The binder in this study covers a surface made largely of loops, rich in glycine and proline and bordered by short helices. Exposed backbone and small nonpolar patches lie here beside a positively charged arginine. The surface belongs to a cytochrome b5 heme-binding domain-containing protein from the Parcubacteria group, and the sequence shown may be just one domain of it.

Target sequence: MGDTAADTNGGQASFTLEEVAQHNSASDCWIAIHGKVYDVTSFIGNHPGGPAILQGCGKDATGLYEKRPGAGTPHSQNARDLLVSFFIGDLAPE

Starting design, a 90-residue minibinder: DEEYIRLAFDLVDGGGSRAEVDRGLDILEAHFGGSPEKAAAARRAKAARSNFDTSIALSELVIVLAEERMSPEDKAFYEEDIRLTREIMQ

Folding the sequences together gives this model.
Amino acid sequence: MGDTAADTNGGQASFTLEEVAQHNSASDCWIAIHGKVYDVTSFIGNHPGGPAILQGCGKDATGLYEKRPGAGTPHSQNARDLLVSFFIGDLAPE
Amino acid sequence: DEEYIRLAFDLVDGGGSRAEVDRGLDILEAHFGGSPEKAAAARRAKAARSNFDTSIALSELVIVLAEERMSPEDKAFYEEDIRLTREIMQ
Repeated sequence: MGDTAADTNGGQASFTLEEVAQHNSASDCWIAIHGKVYDVTSFIGNHPGGPAILQGCGKDATGLYEKRPGAGTPHSQNARDLLVSFFIGDLAPE
Repeated sequence: DEEYIRLAFDLVDGGGSRAEVDRGLDILEAHFGGSPEKAAAARRAKAARSNFDTSIALSELVIVLAEERMSPEDKAFYEEDIRLTREIMQ
């Protein structure tokens, strides 16, 4: 029920897509994947691989993440596991 | 060849340690050793000295290995990744 939404917030921050869109550069990069928001600014350049994230900055990148250009398959488990450490909050309804 | 091409896509995704990336590149170099172009792309990625240079080389590797399977849009995606990464390095 909607009445329990405040009780189940889990203490996590919530961001709109409009707020995510403000962080749309390599030096300040947020992406939204499956309703979760990640600040991946520190990932860029600190790991071999992963620059495809740059084209998702400021956007809902769920499609890009689940259907890699060229391969058509989801991103690797290693990339998914690393992403967890950059989580900053949930995506709110616009 | 599909599982090896998938390995290349998995490497470019990131999230692996340098050692894991190097092991994957050794596998690809060995498998594609019959093609000088494909083997050289794997060697360039192994020889890269920074994370940014490695990321560029991995995108180049994917383009080389999967060229026959990629649409122009898919190829352009990885070429844009390379351009953006070089821009950050400046």

Nothing here has been tested at the bench: all structures and all effects on binding are model predictions.

At the start, the binder's helix 1 faces the target's R68, helix 4 lies along the target's stretch from I44 to P51, and helix 5 runs from the target's P69 and G70 across Q55 to L54. Each candidate carries one or two substitutions in the binder and is compared with the baseline, the best design up to that point.

## Candidate 1: D10N and L58F

With D10N in helix 1 and L58F in helix 4, predicted affinity is far lower. D10 forms a salt bridge with the target's R68, while L58 only grazes the target's P48 and G49. The candidate cannot be placed reliably, so its new contacts are unknown. Either the missing charge or the bulkier ring could be responsible, and neither is kept.

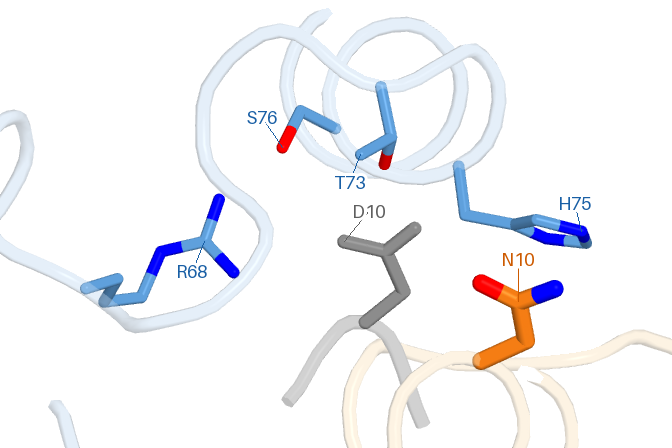
D10N near the target's R68, T73, H75 and S76, with the old side chain in gray, the new one in orange and target residues in blue. Only one of the repeated predictions is pictured each time, with dashes for its possible hydrogen bonds; the text follows the consensus of the predictions, so the two can differ.

## Candidate 2: D13N and E20P

Pairing D13N in helix 1 with E20P in helix 2 makes the modelled interaction much weaker. D13 ordinarily makes a salt bridge to the target's R68 and a hydrogen bond to its S76 backbone; E20 hardly reaches the target's N78. No dependable complex emerges. Asparagine removes a charge and proline can disrupt a helix, but their effects cannot be separated. The baseline stands.

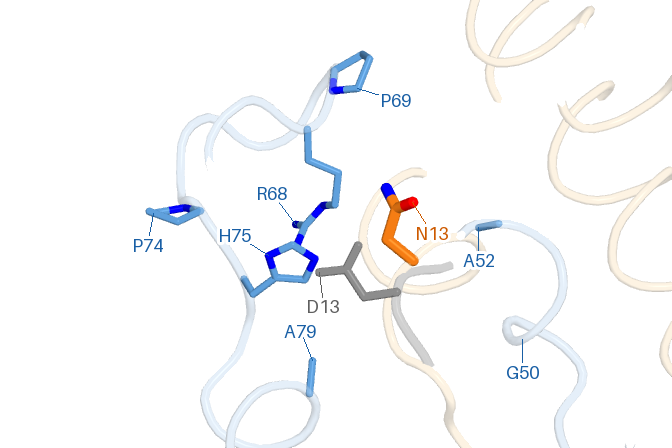
D13N among the target's G50, R68, H75 and A79.

## Candidate 3: F9V

F9V, in helix 1, leaves predicted binding essentially unchanged. Phenylalanine rests against the target's G70 and A71 and hydrogen-bonds through its backbone to R68. Valine loses that bond and the G70 contact but touches R68 and A71. An aromatic ring seems dispensable here, though with nothing gained F9 stays.

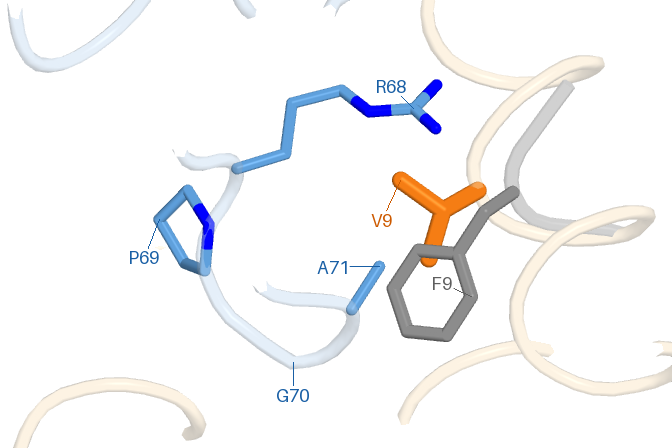
F9V beside the target's R68, P69, G70 and A71.

## Candidate 4: E80Y

The design with E80Y, in helix 5, scores about level with the baseline. Glutamate and tyrosine both lean on the target's Q55, which suggests that this contact depends little on charge or shape. E80 is retained.

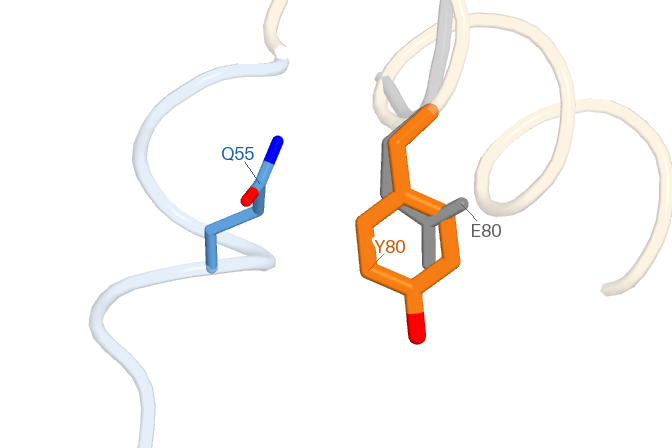
E80Y next to the target's Q55.

## Candidate 5: R6E

R6E reverses a charge in helix 1, and predicted affinity is higher. The original arginine sits close to the target's R68, positive against positive. Glutamate forms a salt bridge with R68 instead, and also touches and hydrogen-bonds to the target's T73. Turning repulsion into attraction is the likely source of the gain. R6E enters the baseline.

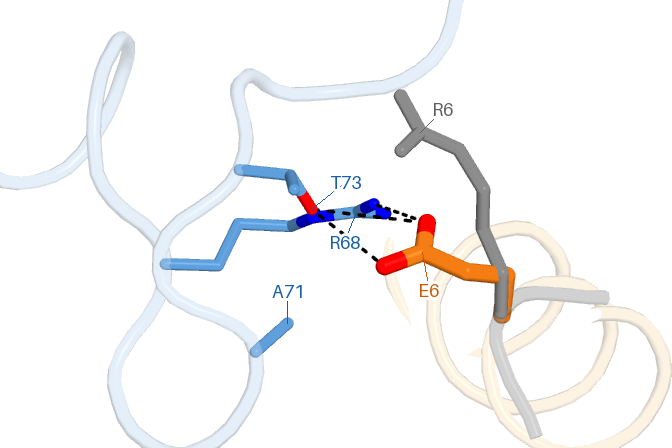
R6E with the target's R68, A71 and T73.

## Candidate 6: D13Y

D13Y, in helix 1, is expected to hurt binding. Tyrosine still lies against the target's R68 and H75, but lacks aspartate's salt bridge to R68 and hydrogen bond to the S76 backbone. The binder's E6 and F9 also lose their bonds to R68, so the ring may disturb the whole arrangement around that arginine. D13 remains.

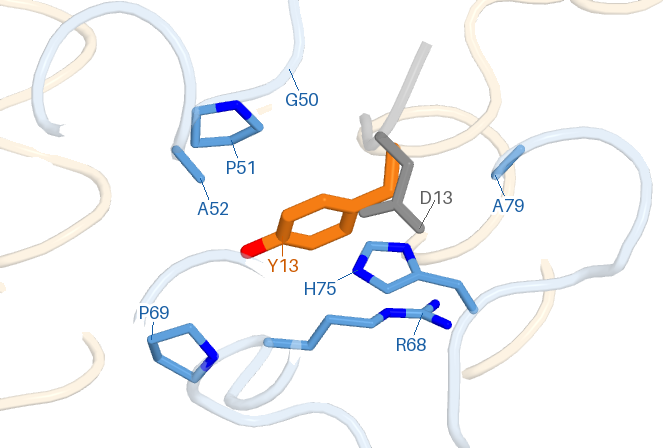
D13Y near the target's G50, R68, H75 and A79.

## Candidate 7: V12L

Predicted binding is about the same with V12L, in helix 1. Leucine, like valine, touches the target's P51 and makes a backbone-to-backbone hydrogen bond with its G50. The slightly larger side chain apparently finds nothing more to grip, and the baseline keeps valine.

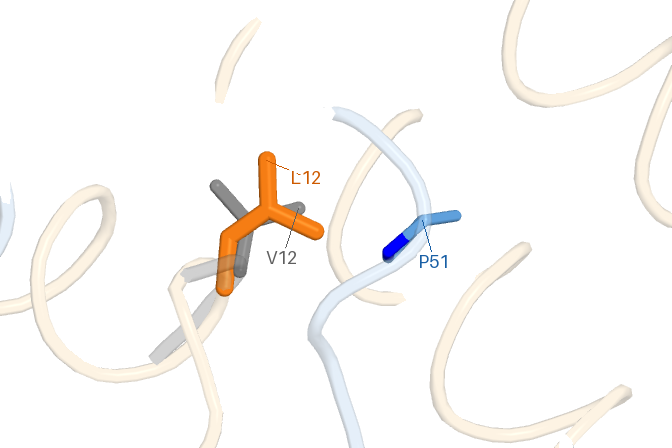
V12L beside the target's P51.

## Candidate 8: D13T

The modelled interaction gets much weaker with D13T. No trustworthy placement is found, so threonine's contacts cannot be described. It has no charge with which to replace aspartate's salt bridge to the target's R68, and its branched side chain is a mediocre fit for a helix; both may matter. The substitution is dropped.

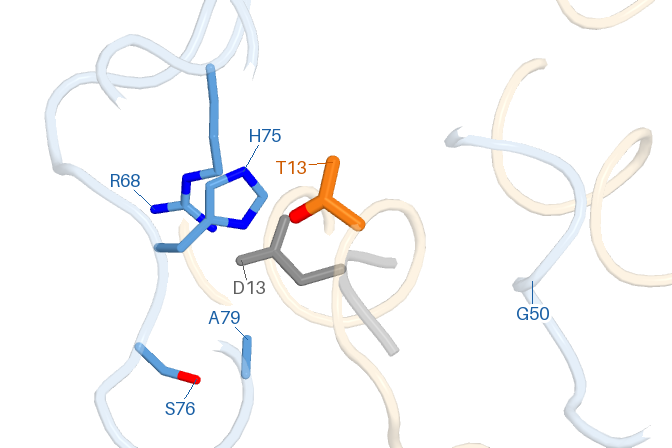
D13T with the target's G50, R68, H75, S76 and A79.

## Candidate 9: V12F and F77W

A candidate combining V12F in helix 1 with F77W in helix 5 scores below the baseline. F12 gives up valine's backbone bond to the target's G50 and its contact with P51, touching A52 instead. W77 keeps phenylalanine's contacts with the target's Q55, L64 and P69 and adds a hydrogen bond to Q55, but leaves A52. The larger side chains may crowd this area, although neither can be blamed individually. Both are set aside.

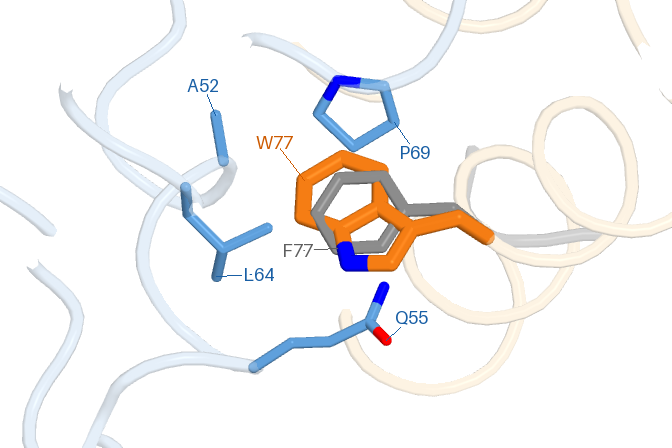
F77W among the target's A52, Q55, L64 and P69.

## Candidate 10: T85I

T85I, in helix 5, makes no clear difference to predicted affinity. Threonine only brushes the target's L54, whereas isoleucine settles against its P51. This added nonpolar contact seems too marginal to matter, and T85 stays.

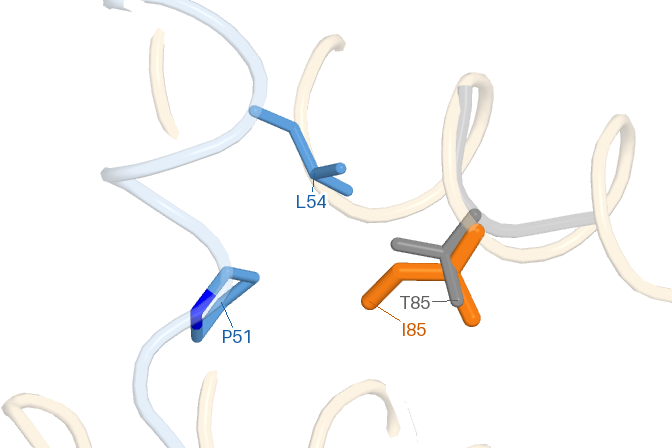
T85I near the target's P51 and L54.

## Candidate 11: D13M

With D13M, predicted binding is sharply reduced. Methionine touches the target's R68 and H75 but can reproduce neither aspartate's salt bridge nor its hydrogen bond to S76. The binder also loses the backbone bonds from F9 to the target's R68 and from V12 to its G50. Nonpolar contact appears to be a poor substitute at this polar site, and the baseline is unchanged.

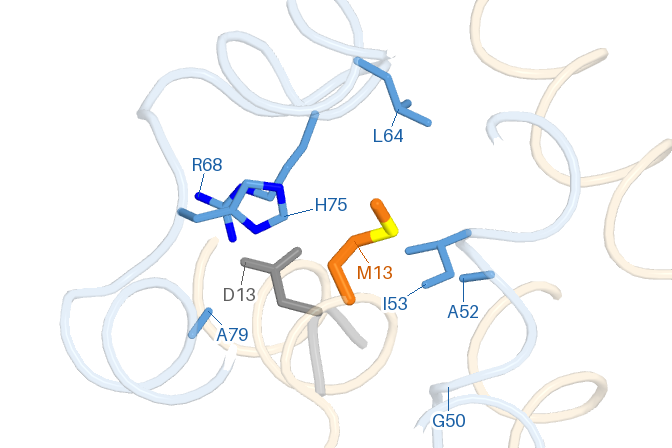
D13M surrounded by the target's G50, A52, L64, R68 and H75.

## Candidate 12: Y78E

Y78E, in helix 5, gives a far lower predicted affinity. Tyrosine lies against the target's P69 and hydrogen-bonds to its backbone; with glutamate, the complex is too uncertain to read. A proline's free backbone partner is its carbonyl oxygen, which needs a hydrogen donor, and a charged glutamate offers none. That mismatch is a plausible cause. Y78 remains in the baseline.

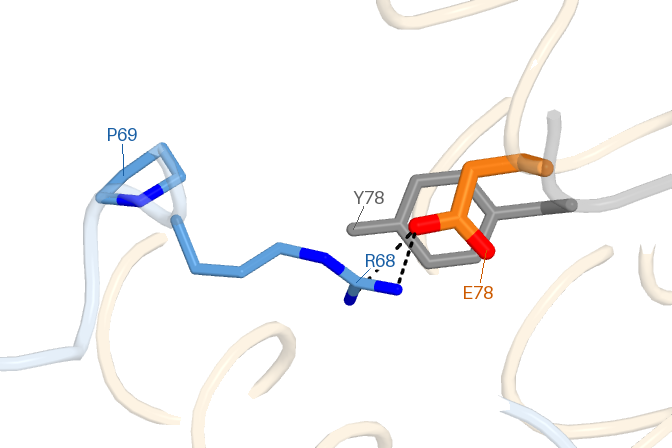
Y78E beside the target's R68 and P69.

## Candidate 13: F77L

The modelled interaction gets weaker with F77L, in helix 5. Phenylalanine spans the target's A52, Q55, L64 and P69, and its backbone hydrogen-bonds to Q55. Leucine retains only the touches on Q55 and P69. It probably underfills this patch, and new contacts elsewhere do not compensate. Phenylalanine is kept.

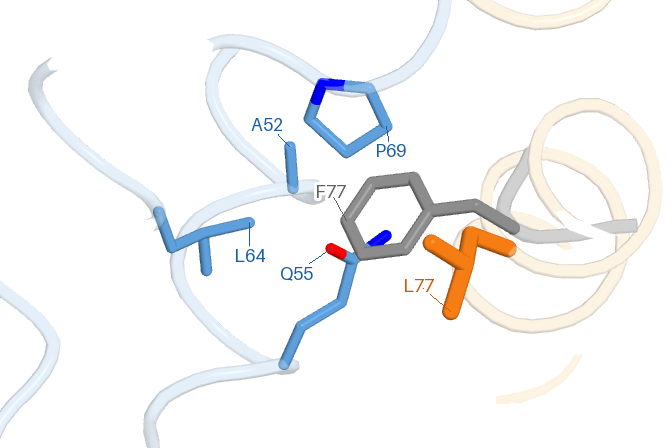
F77L with the target's A52, Q55, L64 and P69.

## Candidate 14: D13E

D13E lengthens the side chain while keeping its charge, and predicted affinity is lower. Glutamate preserves the salt bridge to the target's R68 and the bond to its S76 backbone, and adds hydrogen bonds to H75 and S76. Elsewhere, the binder's D10 and M70 slip off the target's S76 and G70, respectively. These contacts do not readily explain the decline; perhaps the extra length shifts the fit. Aspartate stays.

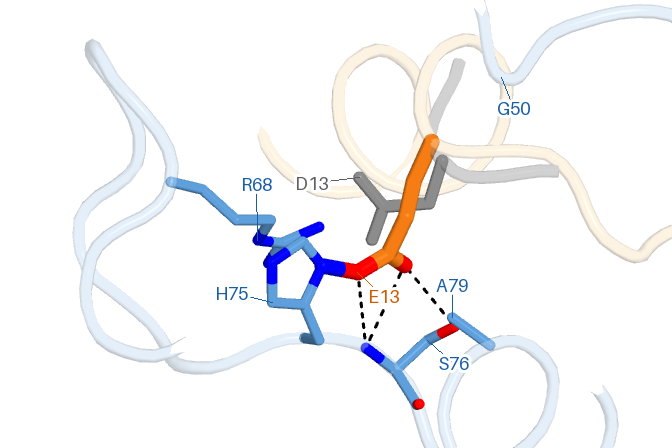
D13E near the target's R68, H75, S76 and A79.

## Candidate 15: Y78H

Predicted binding is improved by Y78H, in helix 5. Histidine keeps tyrosine's hydrogen bond to the backbone of the target's P69, though it no longer lies against that residue. Set beside the glutamate result, this suggests that a donor matters more here than a large ring. Why histidine outdoes tyrosine is not evident from the contacts. H78 is carried forward.

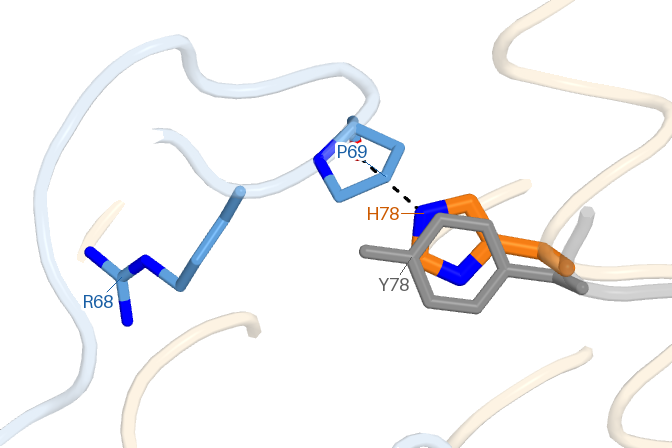
Y78H beside the target's R68 and P69.

## Candidate 16: G15D

G15D, in the loop after helix 1, is expected to hurt binding badly. Glycine skims the target's H47, P48, N78, A79 and L82. Aspartate contacts N78 and A79 and hydrogen-bonds to the target's S76, while the binder's D10 and D13 lose links to that serine. An extra charge in this close space, near acidic binder residues, may cost more than the new bond repays. It is not adopted.

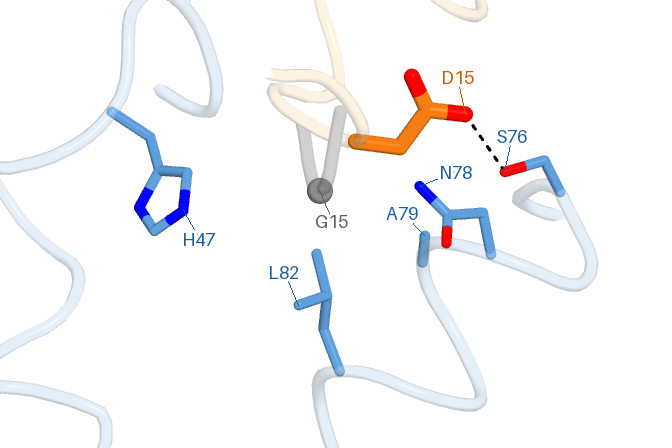
G15D among the target's H47, S76, N78, A79 and L82.

## Candidate 17: G15S and D81H

Together, G15S in the same loop and D81H in helix 5 score above the baseline. Serine firms up glycine's faint contacts with the target's N78 and A79. Histidine keeps aspartate's contact with the target's P51 and trades a hydrogen bond to Q55 for contact with L54. A small neutral loop residue and a ring against a nonpolar patch could each contribute, but the credit cannot be divided. The S76 links lost with G15D vanish here too, so they hardly explain that candidate's decline alone. Both substitutions join the baseline.

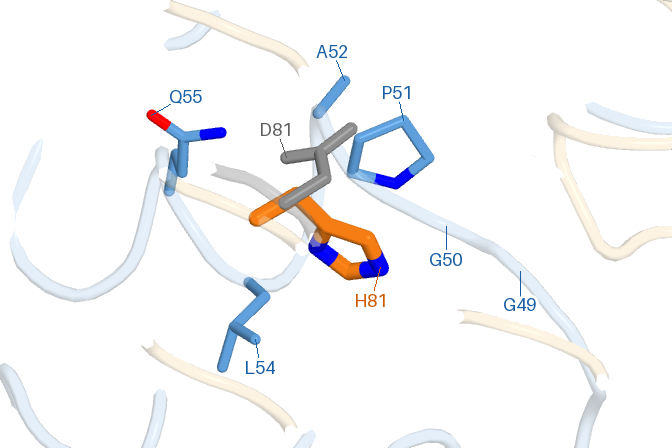
D81H near the target's P51, A52, L54 and Q55.

## Candidate 18: A66L

With A66L, in helix 4, the modelled interaction gets stronger. Alanine has no lasting contact with the target, but leucine reaches its G70, where the absence of a side chain lets a nonpolar group approach the backbone. The binder's F9 and D13 also regain hydrogen bonds to the target's R68 and S76, respectively, suggesting that leucine helps seat helix 1. L66 is kept.

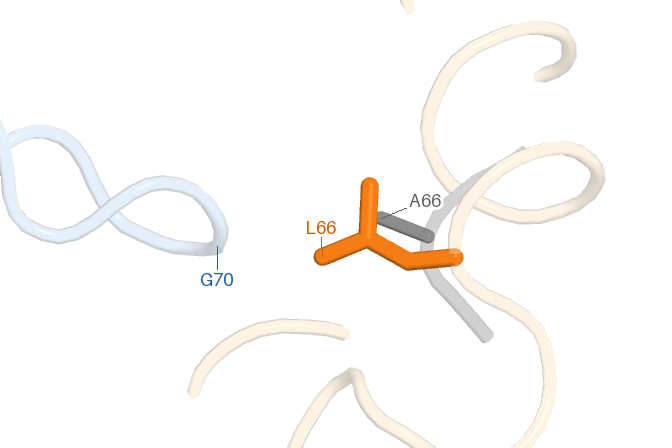
A66L next to the target's G70.

## Candidate 19: F77H

F77H, in helix 5, scores far below the baseline in predicted binding. Histidine holds phenylalanine's contacts with the target's Q55, L64 and P69, including the backbone bond to Q55, but loses P51. The binder's V12 also lets go of the target's G50 and P51. A smaller, more polar ring probably suits this largely nonpolar patch poorly. F77 stays.

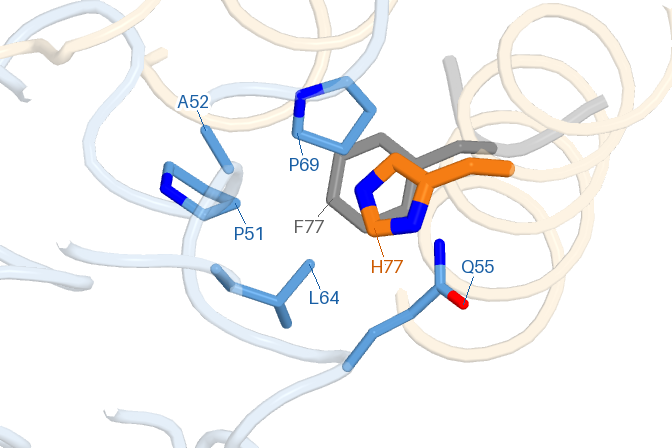
F77H among the target's P51, A52, Q55, L64 and P69.

## What this target wants from a binder

The best design overall is candidate 18, which carries R6E, G15S, A66L, Y78H and D81H. It scores far above the starting design in predicted binding, and its interface is modelled with confidence.

Final sequence: DEEYIELAFDLVDGSGSRAEVDRGLDILEAHFGGSPEKAAAARRAKAARSNFDTSIALSELVIVLLEERMSPEDKAFHEEHIRLTREIMQ

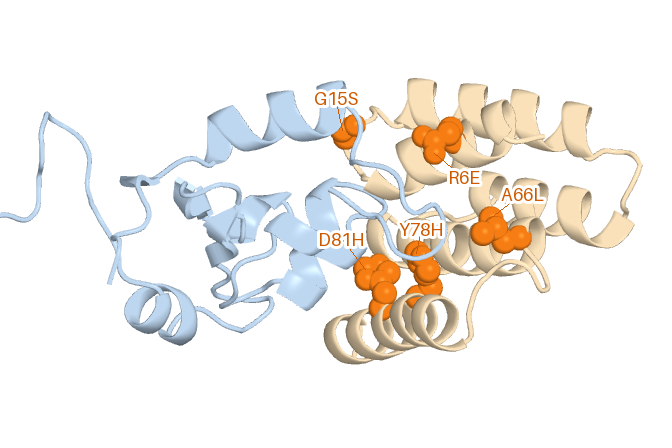
The whole final complex, with the target in pale blue, the binder in pale orange and side chains that differ from the start as orange spheres.

The predictions favor acidic side chains around the target's R68, supplied by the binder's E6, D10 and D13. Position 13 is particularly demanding: even glutamate falls short of aspartate, so length seems to matter along with charge. The evidence for D10 is thinner, since it is changed only alongside L58.

On the nonpolar patch around the target's P51, L64 and P69, the predictions favor phenylalanine at binder position 77. They prefer a compact hydrogen donor, histidine, at 78 for the target's P69 backbone, and leucine at 66 against its G70. Serine at 15 and histidine at 81 are supported as a pair. The binder's N51, F52, S55, D74, L84 and I88 also carry the interface, but their preferences are untested. Binder positions 9, 12, 80 and 85 each tolerate the single substitution tried there, without predicted benefit.

The choices to avoid, according to the predictions, are a positive charge at binder position 6, any of the tested replacements for D13, an acid at 15 or 78, and a smaller or more polar side chain at 77.